# A nanobody against a TOR-like kinase

A lysine stood at the heart of this site, on a helix with an acidic residue one turn away on either side and hydrophobic surface close by. The target was a TOR-like serine/threonine-protein kinase, possibly just one domain of it, and the binder was a 117-residue nanobody. All structures and binding changes described here came from computational prediction, and none was observed in an experiment.

Target sequence: MHLLFPALIRLFKVDASVEVRRGAIKILTRLIPCVQVTGHISSLVHHLKLVLDGNKEELRKAAIDALHCLAHALGEDFTIFIPSIHKLMV

Starting nanobody: QVQLAESGGGLVQPGGSLRLSCSASGGFDSIQYYGWYRQAPGKQRELVASILDLFGPITNYADSVKGRFTISRDNVEKRVYLEMNNLKPEDTAVYYCNAYGGGEDYWGQGTQVTVSS

A model of the two together, with the target as the first chain:
Amino acid sequence: MHLLFPALIRLFKVDASVEVRRGAIKILTRLIPCVQVTGHISSLVHHLKLVLDGNKEELRKAAIDALHCLAHALGEDFTIFIPSIHKLMV
Amino acid sequence: QVQLAESGGGLVQPGGSLRLSCSASGGFDSIQYYGWYRQAPGKQRELVASILDLFGPITNYADSVKGRFTISRDNVEKRVYLEMNNLKPEDTAVYYCNAYGGGEDYWGQGTQVTVSS
């Protein structure tokens, strides 16, 4: 279990500044290819979706980059999650 | 680089319809995210609708336009559309096409939509 993912997810919640939230998402994007993310997929997608739906343009773009990075890191496993991801993002 | 061009704006009565079109020259297929934003005078630019290519289209809508507006992407015509129905005076704004992909952010010049009250 990676302590970094729960800590980063906490930082991109609504109660942190835009700069802190953007930084946390950028760090997450750098970590995704380096660590195993499968235990955190639902939590990552959920919180990135909340950012994507928000009105902060800079955060939205960071969330898009993180989601694409997550998709690439999961590869074929991501295909298994597509129906769940679409349901969360509709 | 990618250049975006909007069309389809204009003046319309309340309850009317418009269809906005956005064409992307120089890289339509390389873009994963398209959005329609709008900005009324004195207000911040806000997201109206978006379409994200993540192994299929994922759409999102502002609450104020859900059920009235529809975003779509046509990969053959290389265009993104915003169908706007049941227009209200509150929808009056400059509408911008936005494209984001590969860390690059592109904006059109905007098209005016005016809904007369």

Residues were numbered sequentially along each chain, without an antibody numbering scheme. The lysine was target K61, flanked by E57 and D65. Every mutation was made in the binder, and each mutant was compared with the baseline, the best design up to that point.

## CDR1 and CDR3 on the charged helix

The first mutant, Y33L in CDR1, was predicted to bind more loosely than the baseline. Tyrosine had packed against target R60 and I64, whereas leucine lay against K61 and I64. Elsewhere the binder gained some hydrophobic contact, but its framework lost hydrogen bonds to target R60 and D53 and a salt bridge to E57. The smaller side chain apparently seated the nanobody differently, and the starting design was kept.

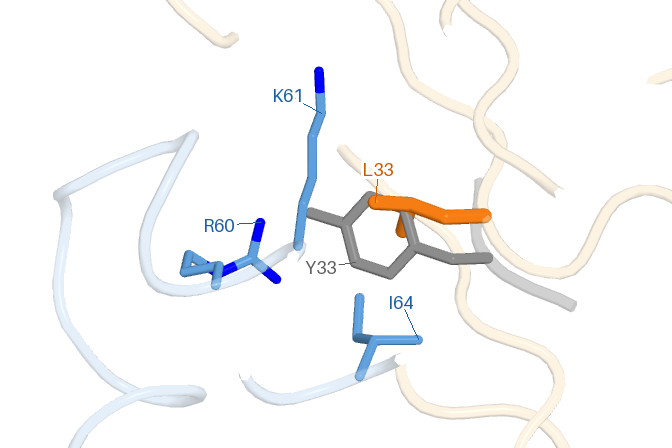
Y33L beside target R60, K61 and I64, with the old side chain in gray, the new one in orange and target residues in blue. In every panel, a dashed line is a polar contact in that particular model; only those that persist from model to model count as bonds in the text.

The Y100R mutant, in CDR3, fell far short of the baseline in predicted binding. Tyrosine had rested on target K61, I64 and D65 and hydrogen-bonded to D65. With arginine, the model could not place the binder reliably. A positive charge might seem a good match for D65, but it would also sit near K61, and the aromatic face was probably hard to spare.

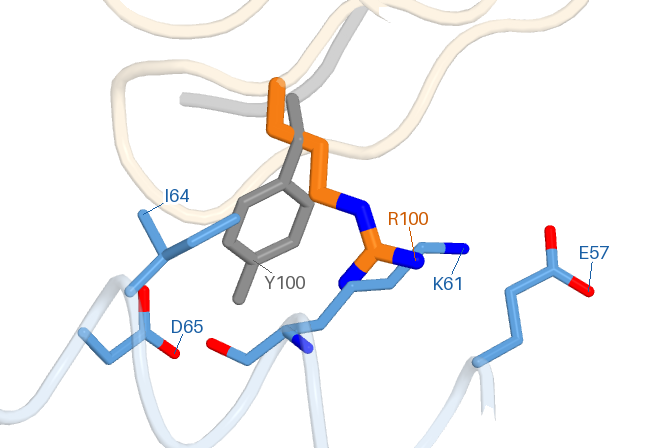
Y100R superimposed on the baseline pose, with target E57, K61, I64 and D65.

Y33I sharply reduced predicted binding. No dependable pose emerged, so there were no new contacts to compare with those of tyrosine on target R60 and I64. Isoleucine branches close to the backbone and may have fitted the ring's space even less well than leucine.

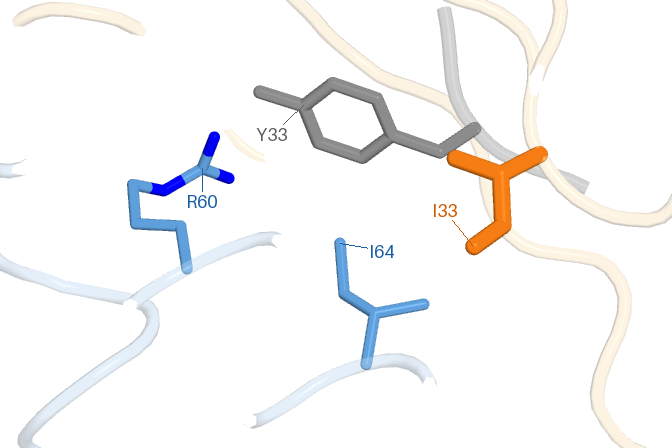
Y33I with target R60 and I64.

With D105S in CDR3, the binder was predicted to be far looser than the baseline. Aspartate had packed against target K61 and formed a salt bridge with it, despite lying near the like charge of target E57. The serine mutant had no well-defined docking position, suggesting that the attraction to K61 mattered more than any repulsion from E57.

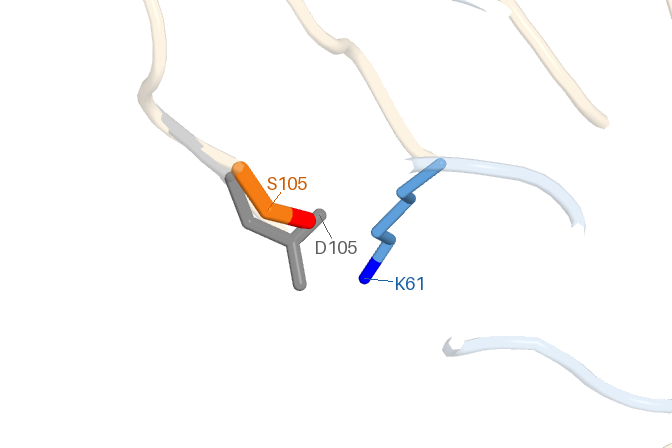
D105S superimposed on the baseline pose, with target K61.

Y33K also greatly underperformed the baseline in the calculations, and its placement was uncertain. Lysine removed the ring that had covered target R60 and I64 and introduced a positive charge near R60, both plausible costs. The starting design remained the baseline.

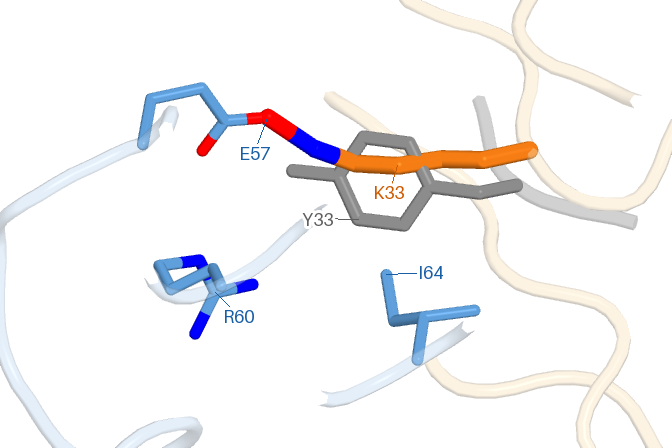
Y33K with target E57, R60 and I64.

## CDR2 across the target helices

L52I in CDR2 improved predicted binding. The binder's leucine had only grazed target L52, I64, H68 and M89, while isoleucine settled onto I64. The pose shifted, letting binder Y33 hydrogen-bond to target E57 and pack against E57 and K61. The framework gave up the same polar links lost with Y33L, so those were evidently dispensable in this arrangement. Firmer packing and the repositioned tyrosine probably compensated, and L52I became the baseline.

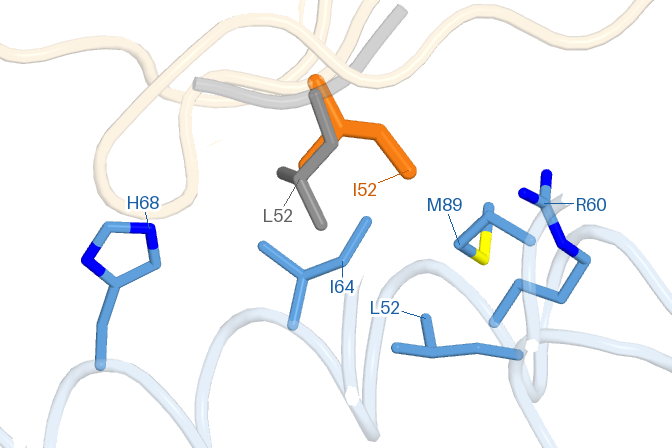
L52I with target L52, R60, I64, H68 and M89.

D53E gave a binder predicted to be about as tight as the baseline. The binder's aspartate had shared a backbone hydrogen bond with target H68, while glutamate made no persistent contact with the target. That bond seemed to contribute little, and aspartate was retained.

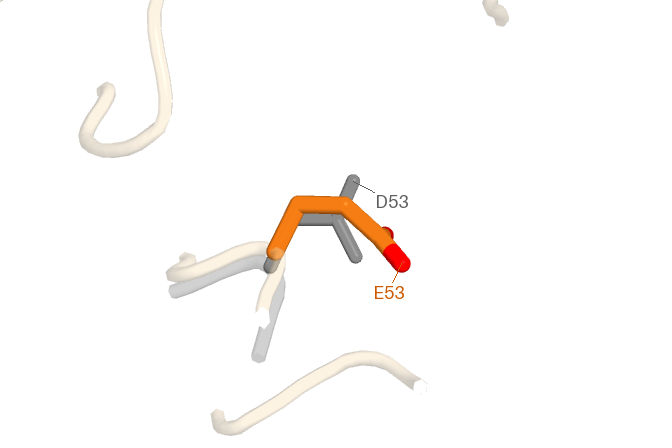
D53E, with no target residue near enough to be drawn.

The I58W mutant outperformed the baseline in predicted binding. Isoleucine had touched target H86 and M89. Tryptophan kept M89, extended to target L52 and D53, and made a hydrogen bond with R60 involving the backbone. Binder I52 also gained contact with target R60, and binder F55 with K49 and L67, while several links to target H68 disappeared. The larger side chain appeared to draw CDR2 toward a different patch, and I58W was carried forward.

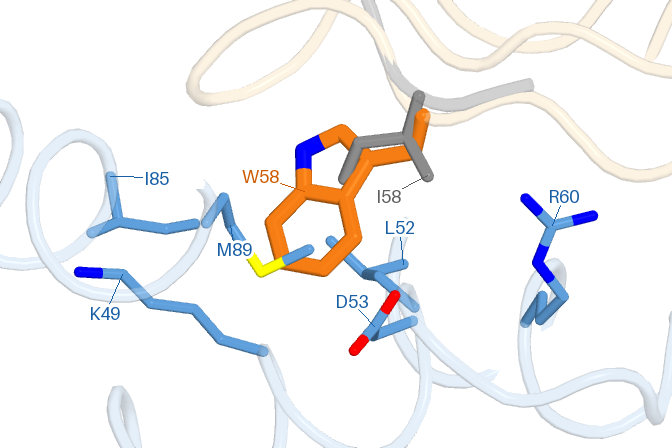
I58W, with the old binder laid onto the new pose, beside target K49, L52, D53, R60, I85 and M89.

## Around target K61 and D53

Y100W did essentially nothing to predicted binding. Like tyrosine, tryptophan packed on target K61 and D65 and hydrogen-bonded to D65. It added a bond to the K61 backbone, amid small gains and losses in CDR1 and CDR2. Set beside Y100R, this suggested that the position suited an uncharged aromatic ring with a hydrogen-bond donor. Tyrosine stayed.

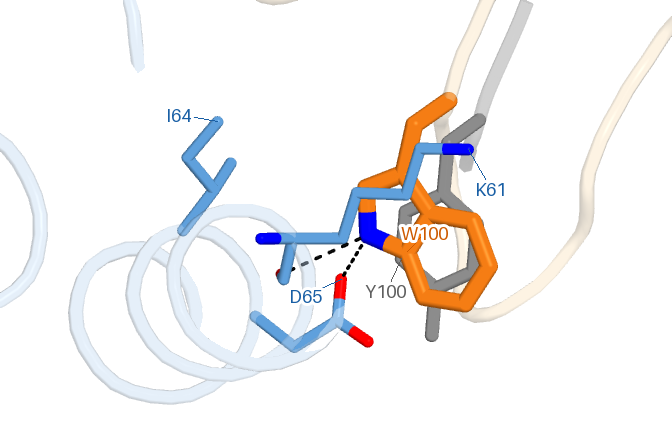
Y100W with target K61, I64 and D65.

W58R produced a binder predicted to be tighter than the baseline. In place of tryptophan's contacts with target L52, D53, R60 and M89, arginine formed a salt bridge with target D53 and packed along K49, despite their like charges. Binder F55 traded target L67 for L52. Both improvements at position 58 reached target D53, and pairing with its charge was probably worth more than covering it with a ring. R58 entered the baseline.

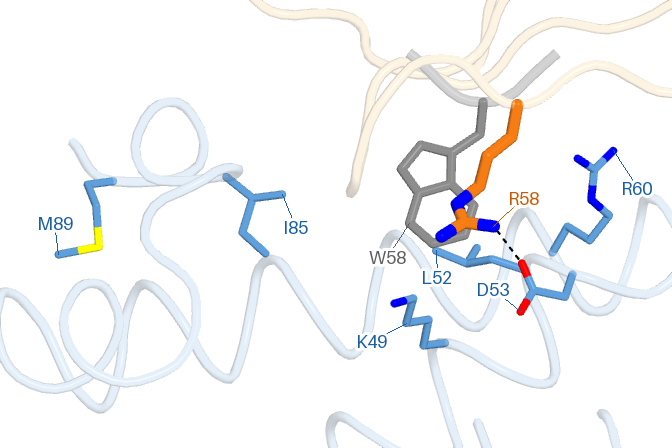
W58R with target K49, L52, D53, R60, I85 and M89.

The Y33M mutant underperformed this baseline in modelled binding and was set aside. Methionine preserved packing on target K61 and I64 but lost tyrosine's packing and hydrogen bond to E57. Binder N98 also lost its hydrogen bond to target K61. Every replacement tried at position 33 lacked both the ring and the hydroxyl, so the value of each could not be separated.

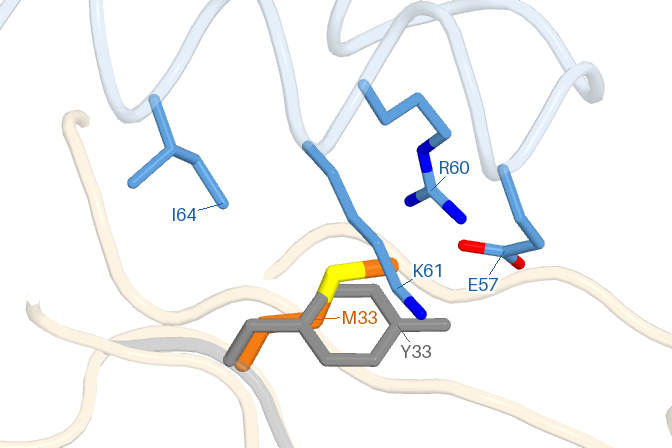
Y33M with target E57, R60, K61 and I64.

## The loop tips and their neighbors

F55Y in CDR2 left predicted binding essentially unchanged. Phenylalanine had lain against target V45, K49, L52 and I82, whereas tyrosine packed on F78, I82 and I85. Binder R58 gained contact with target L52, and binder Q32 lost its hydrogen bond to H68. The hydrophobic surface seemed to accept an aromatic ring in more than one place. Phenylalanine was kept.

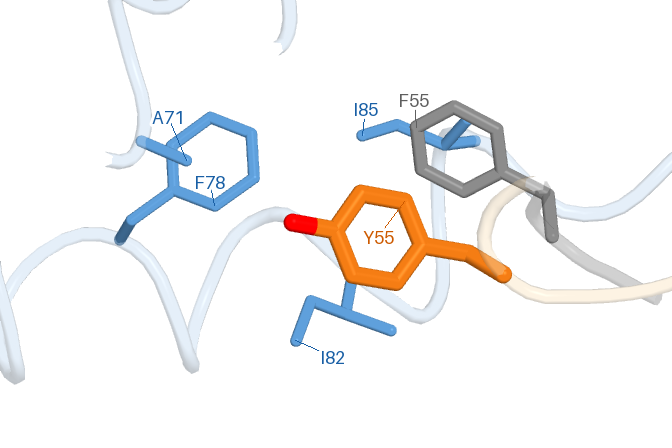
F55Y, with the old binder laid onto the new pose, beside target A71, F78, I82 and I85.

G103S in CDR3 was computed to bind about as tightly as the baseline. Glycine had made a backbone hydrogen bond to target D65, and serine bonded to the same residue. One polar link apparently substituted for another, and the baseline stood.

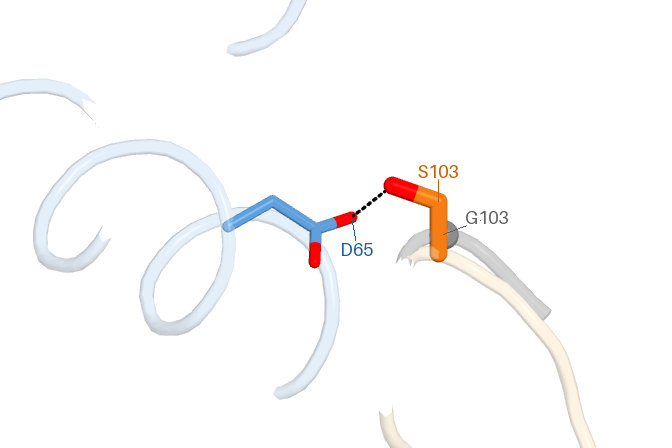
G103S with target D65.

The predicted binding of L54I, in CDR2, paralleled that of the baseline. Leucine had packed on target L52 and L88, and isoleucine added I64 and L67. The wider contact brought no clear benefit, perhaps because either side chain buried enough hydrophobic surface. Leucine remained.

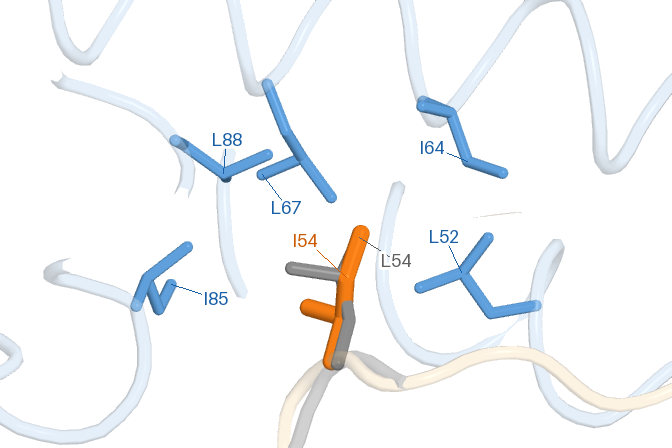
L54I with target L52, I64, L67, I85 and L88.

Q32D in CDR1 made little difference to predicted binding and was not adopted. Aspartate kept glutamine's hydrogen bond to target H68, exchanged packing on L88 for I64, and formed a salt bridge with K87. Binder F55 and R58 gained some packing too. The contacts did not explain why these additions brought no advantage.

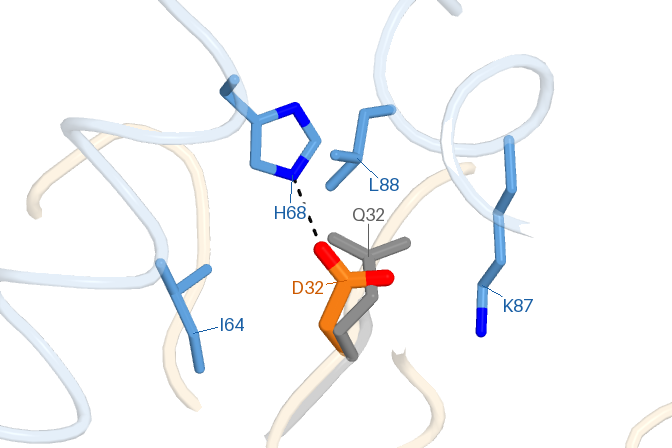
Q32D with target I64, H68, K87 and L88.

L54N yielded a binder predicted to be looser than the baseline. Asparagine left leucine's place against target L52 and L88 and only brushed I64 and H68. The pose moved, and although binder Q32 and F55 found new packing, Q32 lost its bond to target H68, binder I52 left target R60, and binder D53 lost a salt bridge with target K87. Since isoleucine had been tolerated, the likely problem was a polar amide facing hydrophobic surface.

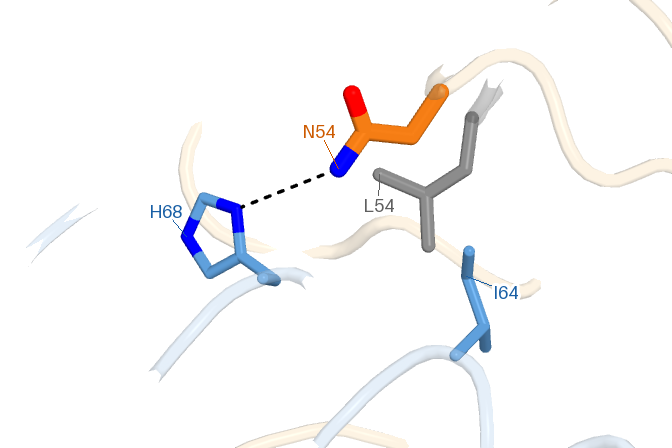
L54N, with the old binder laid onto the new pose, beside target I64 and H68.

## The whole interface

The best design was L52I/I58R, with arginine reached by way of tryptophan. It was predicted to bind far better than the starting nanobody, although confidence in its modelled interface was only moderate.

Final nanobody: QVQLAESGGGLVQPGGSLRLSCSASGGFDSIQYYGWYRQAPGKQRELVASIIDLFGPRTNYADSVKGRFTISRDNVEKRVYLEMNNLKPEDTAVYYCNAYGGGEDYWGQGTQVTVSS

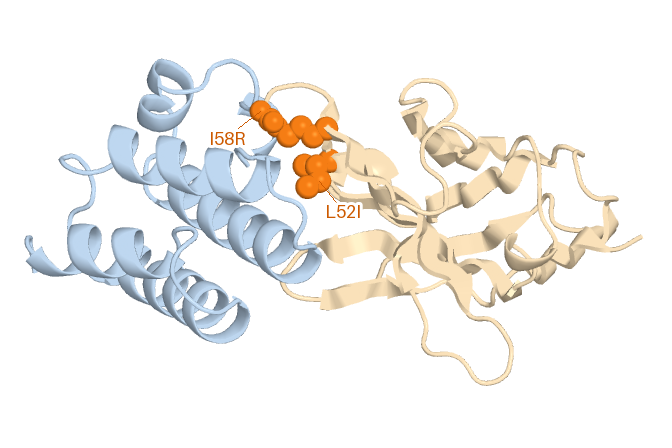
The final complex, with the target in pale blue, the binder in pale orange and the side chains changed from the start as orange spheres.

On the helix bearing target E57, K61 and D65, the predictions favored aromatic rings with polar groups, backed by an acidic partner for the lysine. That meant tyrosine at binder position 33, tyrosine or tryptophan at 100, and aspartate at 105. Binder S50, N60, N98 and G103 supplied further hydrogen bonds along this helix.

In CDR2, they favored isoleucine at 52 against target I64, leucine or isoleucine at 54 against target L52 and L88, an aromatic ring at 55 near target I82, and arginine at 58 paired with target D53. Binder positions 32, 53 and 103 each tolerated the modest change tried.

The changes to avoid, according to the predictions, were replacing Y33 with an aliphatic or basic residue, putting arginine at 100, removing the charge at 105, and making position 54 polar.